Interviewer: The target is an L,D-TPase catalytic domain-containing protein from Pedobacter sp.

Target sequence: MDLAEFGGRLYKAVTYETALIEAEENFTLRSLVNKVLVVKNERKMYLLKDGKPVKTFTVALGRNPVGQKEYEGDGKTPEGIYILDWQKWNSSTFHSFHISYPNEIDLARAKKKKLTAGSYIMVHGTSKGVKKRKDWTNGCIALNNTDMAEFKRIVFQDTPIEIRK

Starting binder: NKEKFEKIRKIRIKALKEIKAKEKDPEVKEAIQILIEILEGKKKVKLFSYREKAKGNRKLLFVFEIMQRIISEHRQMKAEAQ

In silico complex, binder last:
């Protein structure tokens, strides 16, 4: 038995029951939410179950928060319907969920204007020292870390997210 | 680093096929197969659509937690390899 195989077996044996408990708790919480709605004008994010808010968070938007994102670097948070399709653990902003921007509509809009739509629009937490202004991202949607920790536990991967004006 | 992404992807697919072959729970086998197909680029299945099928199956709930991490790493590495 090599060292890596032994270490893997030891870690699993010690943590297995805890992982099962956490998975059950996460399932219970995640059954409470089937859609995320961000209303940019309100600076609010609603975690929804069948259209009814279960949780509400305050968000920070891109530094140019009014209007639809049209190109890479415009500082705008996109508007549209997307999926939270992958995550990044232990990021500099605590935790991140990727928003599936650009979608086909965004790509078509950028192409028509001969622009690059951009990428890497996330829902994420906040690093220290970033609270100098209300809307401070390059287009991402930021939560405080207490709220991001709750978001991470409640929101399942591939949950739809709608971002409205 | 496209070459590194493809090496890791192939290693992960091989390991998952071996785990699937030994797995006895048909729901867990199906989940592992879905994961393999996602890594192979053959399937666009969303885990969200399957989460209710795991109700009452603790092992499958745990597998879905692991799948979220593996799929996220795959998608991130793929994007970075572009």
């Amino acid at each position: 038995m090599d060292l890596a195989e032994f270490g893997g077996r030891l870690y699993k044996a010690v943590t297995y029951e805890t992982a099962l408990i956490e998975a059950e708790e996460n399932f219970t919480l995640r059954s409470l939410v089937n859609k995320v709605l961000v209303v940019k004008n309100e600076r609010k994010m609603y975690l929804l179950k069948d259209g009814k808010p279960v949780k509400t968070f305050t968000v920070a938007l891109g530094r140019n928060p009014v209007g639809q994102k049209e190109y890479e670097g415009d500082g705008k948070t996109p508007e549209g319907i997307y999926i939270l399709d992958w995550q990044k653990w232990n990021s500099s902003t605590f935790h991140s969920f990727h928003i599936s921007y650009p979608n086909e509509i965004d790509l078509a809009r950028a192409k028509k204007k001969k622009l690059t739509a951009g990428s890497y629009i996330m829902v994420h937490g906040t690093s220290k020292g970033v609270k100098k202004r209300k809307d401070w991202t390059n287009g991402c949607i930021a939560l405080n870390n207490t709220d991001m920790a709750e978001f991470k536990r409640i929101v399942f991967q591939d949950t739809p997210i709608e971002i409205r004006k | 680093n496209k070459e590194k992404f493809e090496k890791i992807r192939k290693i992960r697919i091989k390991a998952l096929k071996e785990i699937k072959a030994k797995e006895k729970d048909p729901e867990v086998k199906e989940a592992i197969q879905i994961l393999i197909e996602i890594l192979e680029g053959k399937k666009k299945v969303k885990l969200f659509s399957y989460r209710e099928k795991a109700k009452g199956n603790r092992k499958l709930l745990f597998v879905f937690e692991i799948m979220q991490r593996i799929i996220s790493e795959h998608r991130q590495m793929k994007a970075e390899a572009q």

All structures and effects on binding here are computed estimates, untested by experiment.

Is E65P/S72N in the binder likely to harm binding?

Designer: Yes, it is predicted to be very harmful. In binder helix 4, E65 forms a salt bridge with target R30, and S72 hydrogen-bonds to target Q87 and Q157. The candidate has no reliable binding arrangement. Proline may disrupt the helix, though either mutation could be responsible.

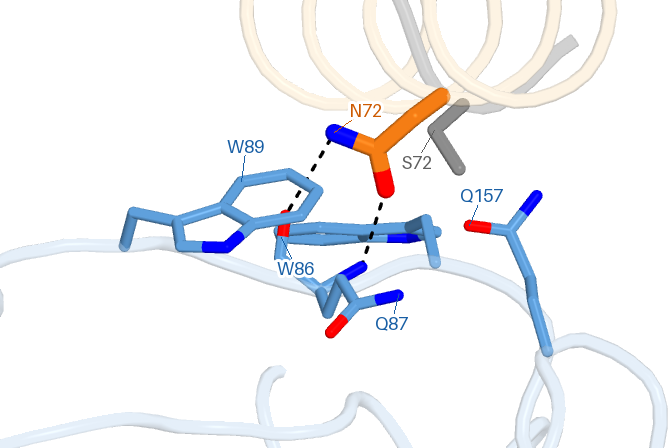
S72N is shown near target W86, Q87, W89 and Q157, with the old side chain gray, the new one orange and target residues blue. Only one of the repeated predictions is pictured each time, with dashes for its possible hydrogen bonds; the text goes by what most predictions agree on, which may be fewer bonds.

Interviewer: Does F62L/S72G/R75L impair binding?

Designer: Yes, predicted binding is severely impaired, and placement is uncertain. Helix 4 gives up the ring lying against target A19 and L20, the serine hydroxyl, and a salt bridge to target D158. Any of these losses could matter.

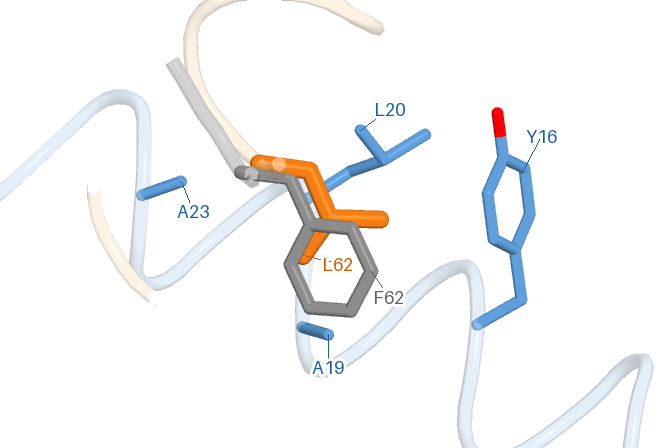
F62L is shown with target Y16, A19, L20 and A23.

Interviewer: Does E65Y/S72W reduce the binder's hold?

Designer: Yes, the modelled hold is reduced, with no dependable docking. Tyrosine cannot keep the salt bridge to target R30, and tryptophan may be too bulky for serine's place beside target W86 and Q87.

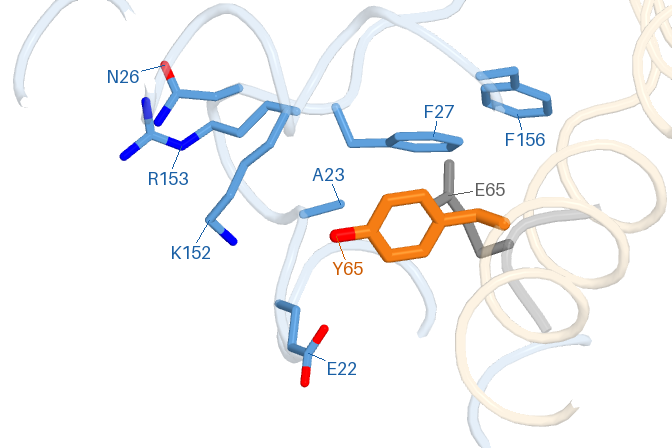
E65Y is shown with target residues including A23, N26, F27 and F156.

Interviewer: Say whether K55E/F62Y raises binding.

Designer: It doesn't; predicted binding is flat, so the parent sequence stays. Binder loop residue 55 touches target F27 with either charge. Tyrosine keeps the contacts with target A19 and L20 and adds Y16, without evident benefit.

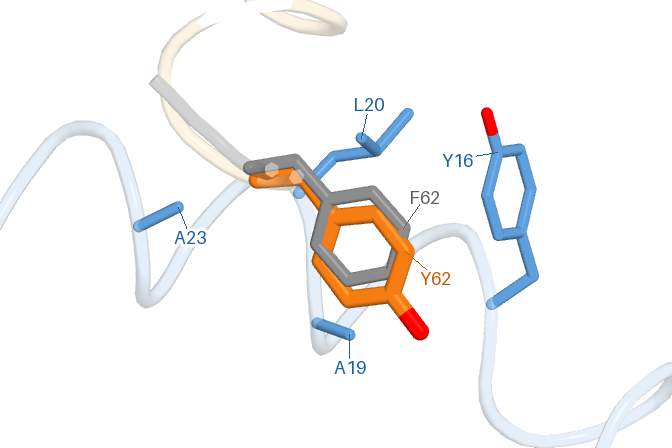
F62Y is shown beside target Y16, A19, L20 and A23.

Interviewer: Could R58N/E65Q boost affinity?

Designer: No, it is expected to reduce it. These neutral amides in helix 4 cannot reproduce the salt bridges from R58 to target E17 and E24, or from E65 to target R30. That may explain why no convincing complex emerges.

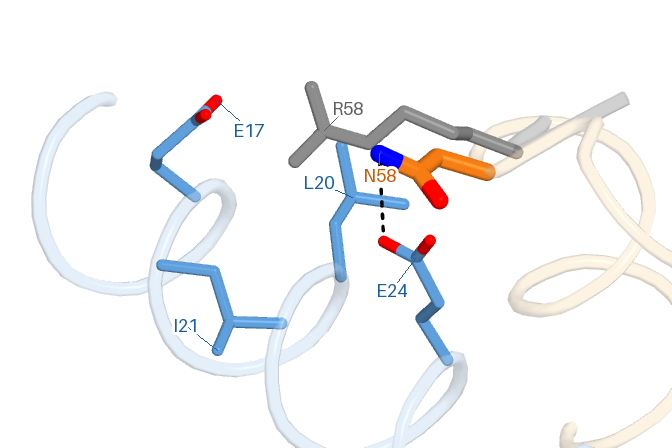
R58N is shown with target E17, L20, I21 and E24.

Interviewer: My colleague thinks R51F/I66V binds more poorly than the parent sequence. Is that true?

Designer: No, computed binding is comparable, and neither mutation is kept. In binder helix 3, residue 51 trades a hydrogen bond to the target's V33 backbone for packing against F27 and R30, while retaining F156. Nearby packing on target D158 and T159 is lost, perhaps offsetting that gain. Binder residue 66 has no lasting contact in either form.

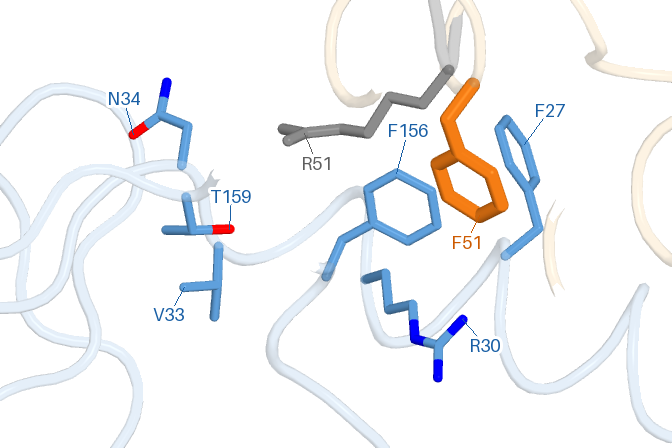
R51F is shown among target F27, R30, V33, N34, F156 and T159.

Interviewer: Is L61D/R69G likely to be harmful?

Designer: Yes, predicted binding falls sharply, and the candidate cannot be placed reliably. In helix 4 of the parent sequence, L61 rests against target A23, E24 and F27, and R69 against target W89. Aspartate would bring negative charge to a largely nonpolar patch beside a glutamate, while glycine removes packing and may loosen the helix.

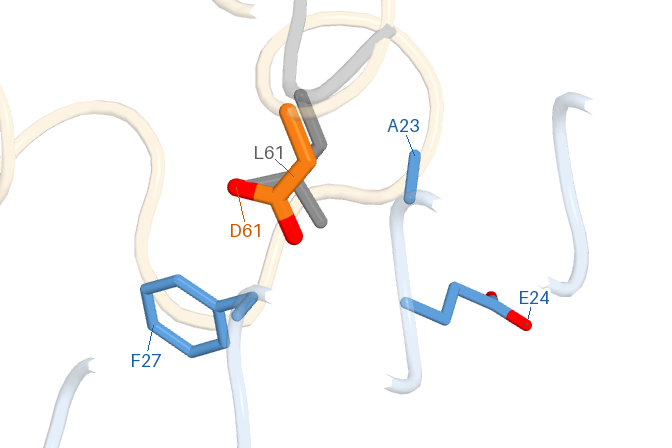
L61D is overlaid on the parent sequence's pose, beside target A23, E24 and F27.

Interviewer: Does F62M/F64L impair binding?

Designer: No, modelled binding is left intact, and the parent sequence stays. Methionine covers target A19 and L20 as the ring does and also reaches Y16. Leucine only grazes target F156, where F64 packs. Neither of these helix 4 rings seems essential here.

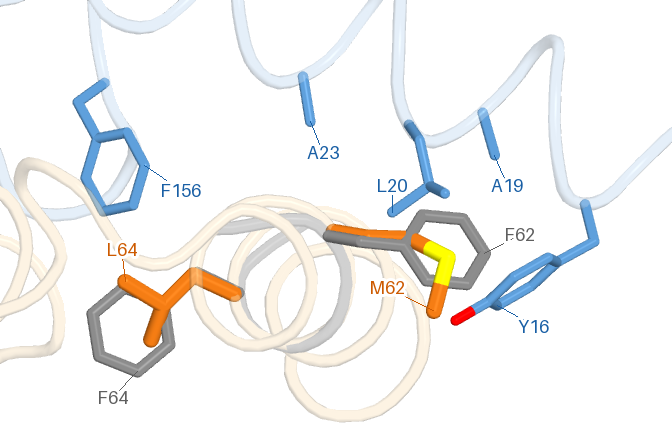
F62M/F64L is shown with target Y16, A19, L20, A23 and F156.

Interviewer: Does L16A/R51Y loosen the hold on the target?

Designer: No, the predicted hold becomes much firmer, and this becomes the parent sequence. Tyrosine gives up arginine's bond to target V33, but lies against F27, R30 and F156 and hydrogen-bonds to R30 and the F27 backbone. Phenylalanine offers similar packing without those bonds, so the hydroxyl plausibly matters.

Still, L16A in helix 1 may contribute, despite making no persistent contact. Elsewhere, binder I19 gains target F6, binder E65 gains target Y11 and a hydrogen bond to N26, and binder F48 loses target T159 and P160.

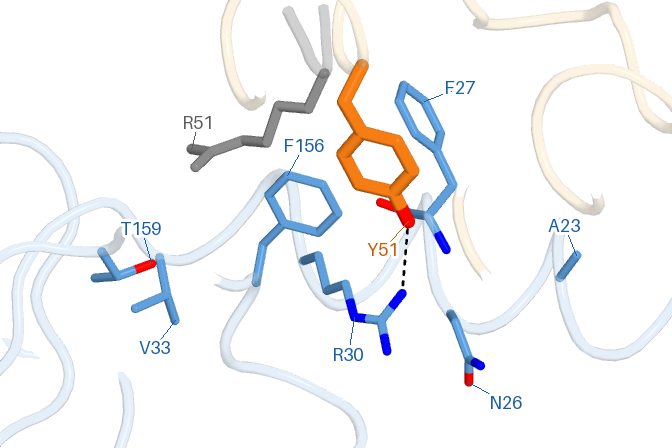
R51Y is shown with target residues including F27, R30, V33 and F156.

Interviewer: Say whether K46N/F48R raises binding.

Designer: It does in the prediction, and both mutations carry forward. In the binder loop, K46 has no stable contact by now, whereas asparagine hydrogen-bonds to the target's D158 backbone. In helix 3, F48 touches only target F156. Arginine also reaches target N34, D158 and T159, hydrogen-bonding to T159 and the V33 backbone. This patch seems to suit hydrogen-bond donors, although a few contacts elsewhere disappear.

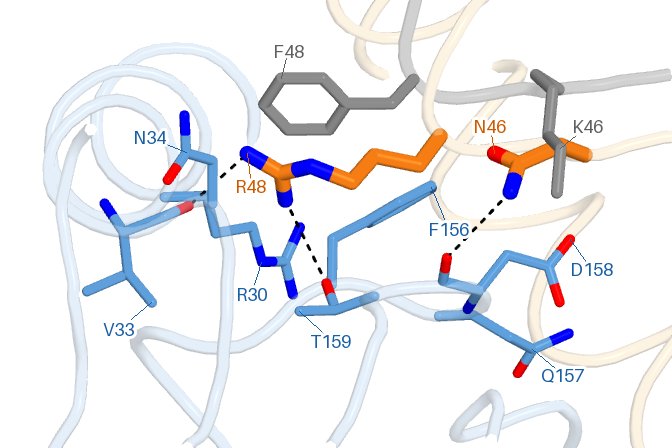
K46N/F48R is shown with target residues including V33, N34, F156, D158 and T159.

Interviewer: Could E52L/K55E/Q76E boost affinity?

Designer: Yes, it is expected to, and all three join the parent sequence. In helix 4, residue 76 stays against target W86 and gains a salt bridge to K88. Binder L52 only brushes target F27 and S31, residue 55 still touches target F27, and binder I66 and I70 now meet target F6. The new charge pair is a plausible cause, but no candidate isolates it.

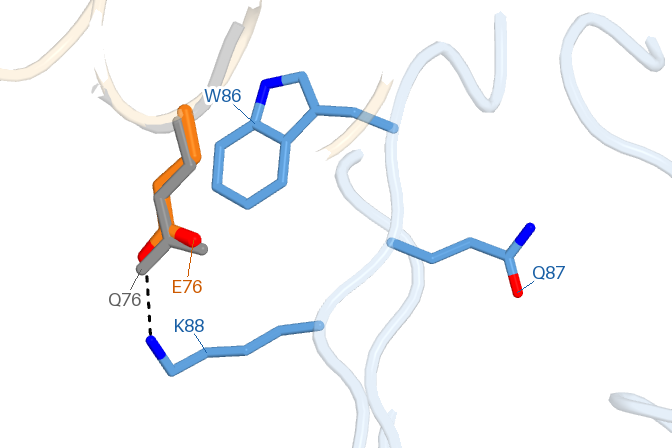
Q76E is shown beside target W86, Q87 and K88.

Interviewer: Does L61W/E76V bind more poorly, as my colleague suspects?

Designer: Yes, its computed binding is weaker. Valine keeps the contact with target W86 but loses the salt bridge to K88. Tryptophan meets the same target residues as leucine, A23, E24 and F27, so its bulk finds no new partner. The lost charge pair may be the cost, though crowding is also possible.

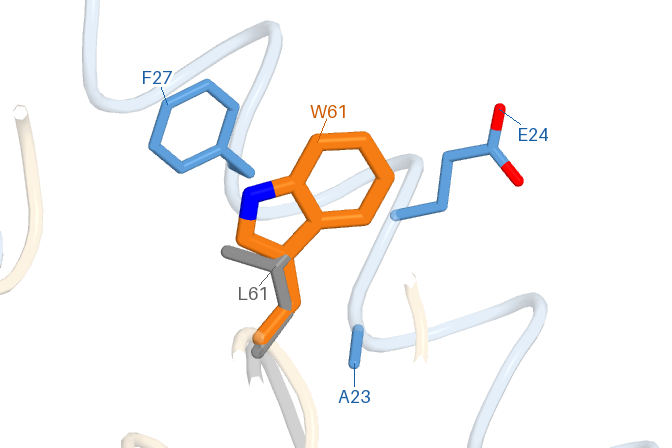
L61W is shown against target A23, E24 and F27.

Interviewer: Is Y51Q/E73N likely to harm binding?

Designer: Yes, the predicted harm is large. Glutamine still touches target F27 and F156, but loses tyrosine's two hydrogen bonds and its packing on R30. Binder Q68 also loses contacts with target Q157. Residue 73 in helix 4 has no regular target partner before or after, which points toward Y51Q without proving it.

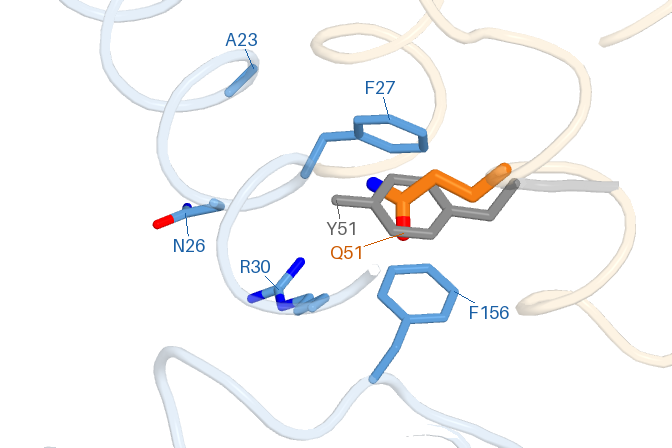
Y51Q is shown with target A23, N26, F27, R30 and F156.

Interviewer: Does Y51I/V63I/F64L impair binding?

Designer: Yes, modelled binding is greatly impaired. Binder I51 preserves packing against target F27, R30 and F156, but cannot make tyrosine's hydrogen bonds, and binder E65 loses its bond to target N26. Binder residue 64 skims target F156 either way. New contacts, including binder I63 with target F6, do not compensate. This again suggests that position 51 needs more than packing.

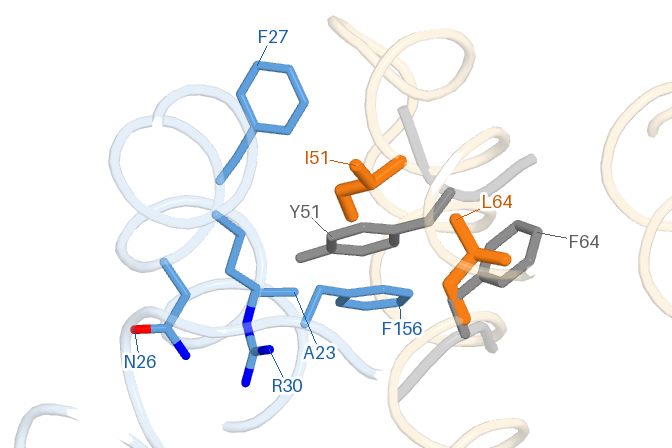
Y51I/F64L is shown with target A23, N26, F27, R30 and F156.

Interviewer: Does A16S/L35F/R58Y reduce the hold?

Designer: Yes, the predicted hold is reduced. Tyrosine stays against target E24 but loses arginine's salt bridge to E17 and its packing on L20. Binder I66 and I70 also leave target F6. Residues 16 and 35, in binder helices 1 and 2, make no consistent target contact, though they could affect the fold.

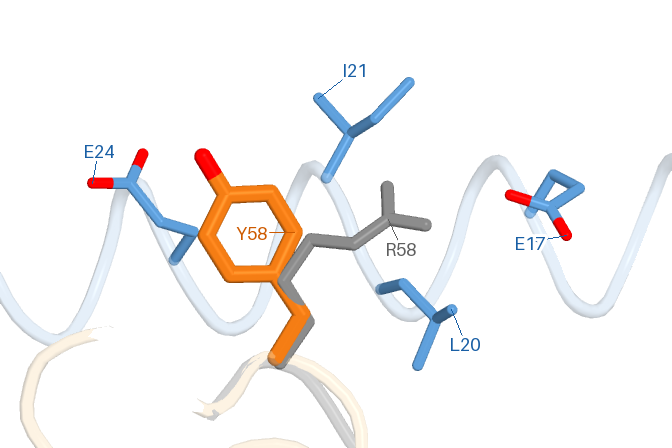
R58Y is shown near target E17, L20, I21 and E24.

Interviewer: Which candidate is best overall?

Designer: The one carrying L16A/K46N/F48R/R51Y/E52L/K55E/Q76E. It is predicted to bind far better than the starting binder, with a confidently modelled interface.

Final sequence: NKEKFEKIRKIRIKAAKEIKAKEKDPEVKEAIQILIEILEGKKKVNLRSYYLKAEGNRKLLFVFEIMQRIISEHREMKAEAQ

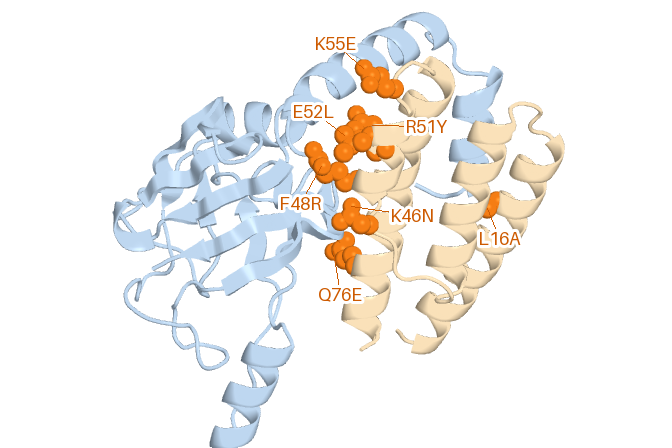
The final complex is shown with the target pale blue, the binder pale orange and side chains that differ from the start as orange spheres.

Interviewer: What does this target want from a binder?

Designer: The predictions favor tyrosine at binder position 51, combining hydrogen bonds with ring packing among target F27, R30 and F156. Nearby, they favor donors such as N46 and R48, facing the target backbone at D158 and V33.

Along helix 4, they favor complementary charges: binder R58, E65, R75 and E76 pair with target E17, R30, D158 and K88, respectively. Among these sit leucine at 61, a large, mostly nonpolar residue at 62, where phenylalanine, tyrosine and methionine appear tolerated, and the hydrogen-bonding Q68 and S72.

They argue against removing those charge pairs, replacing Y51, putting aspartate at 61, enlarging S72, or introducing proline or glycine into helix 4. Because every candidate combines mutations, each single-position preference remains an inference.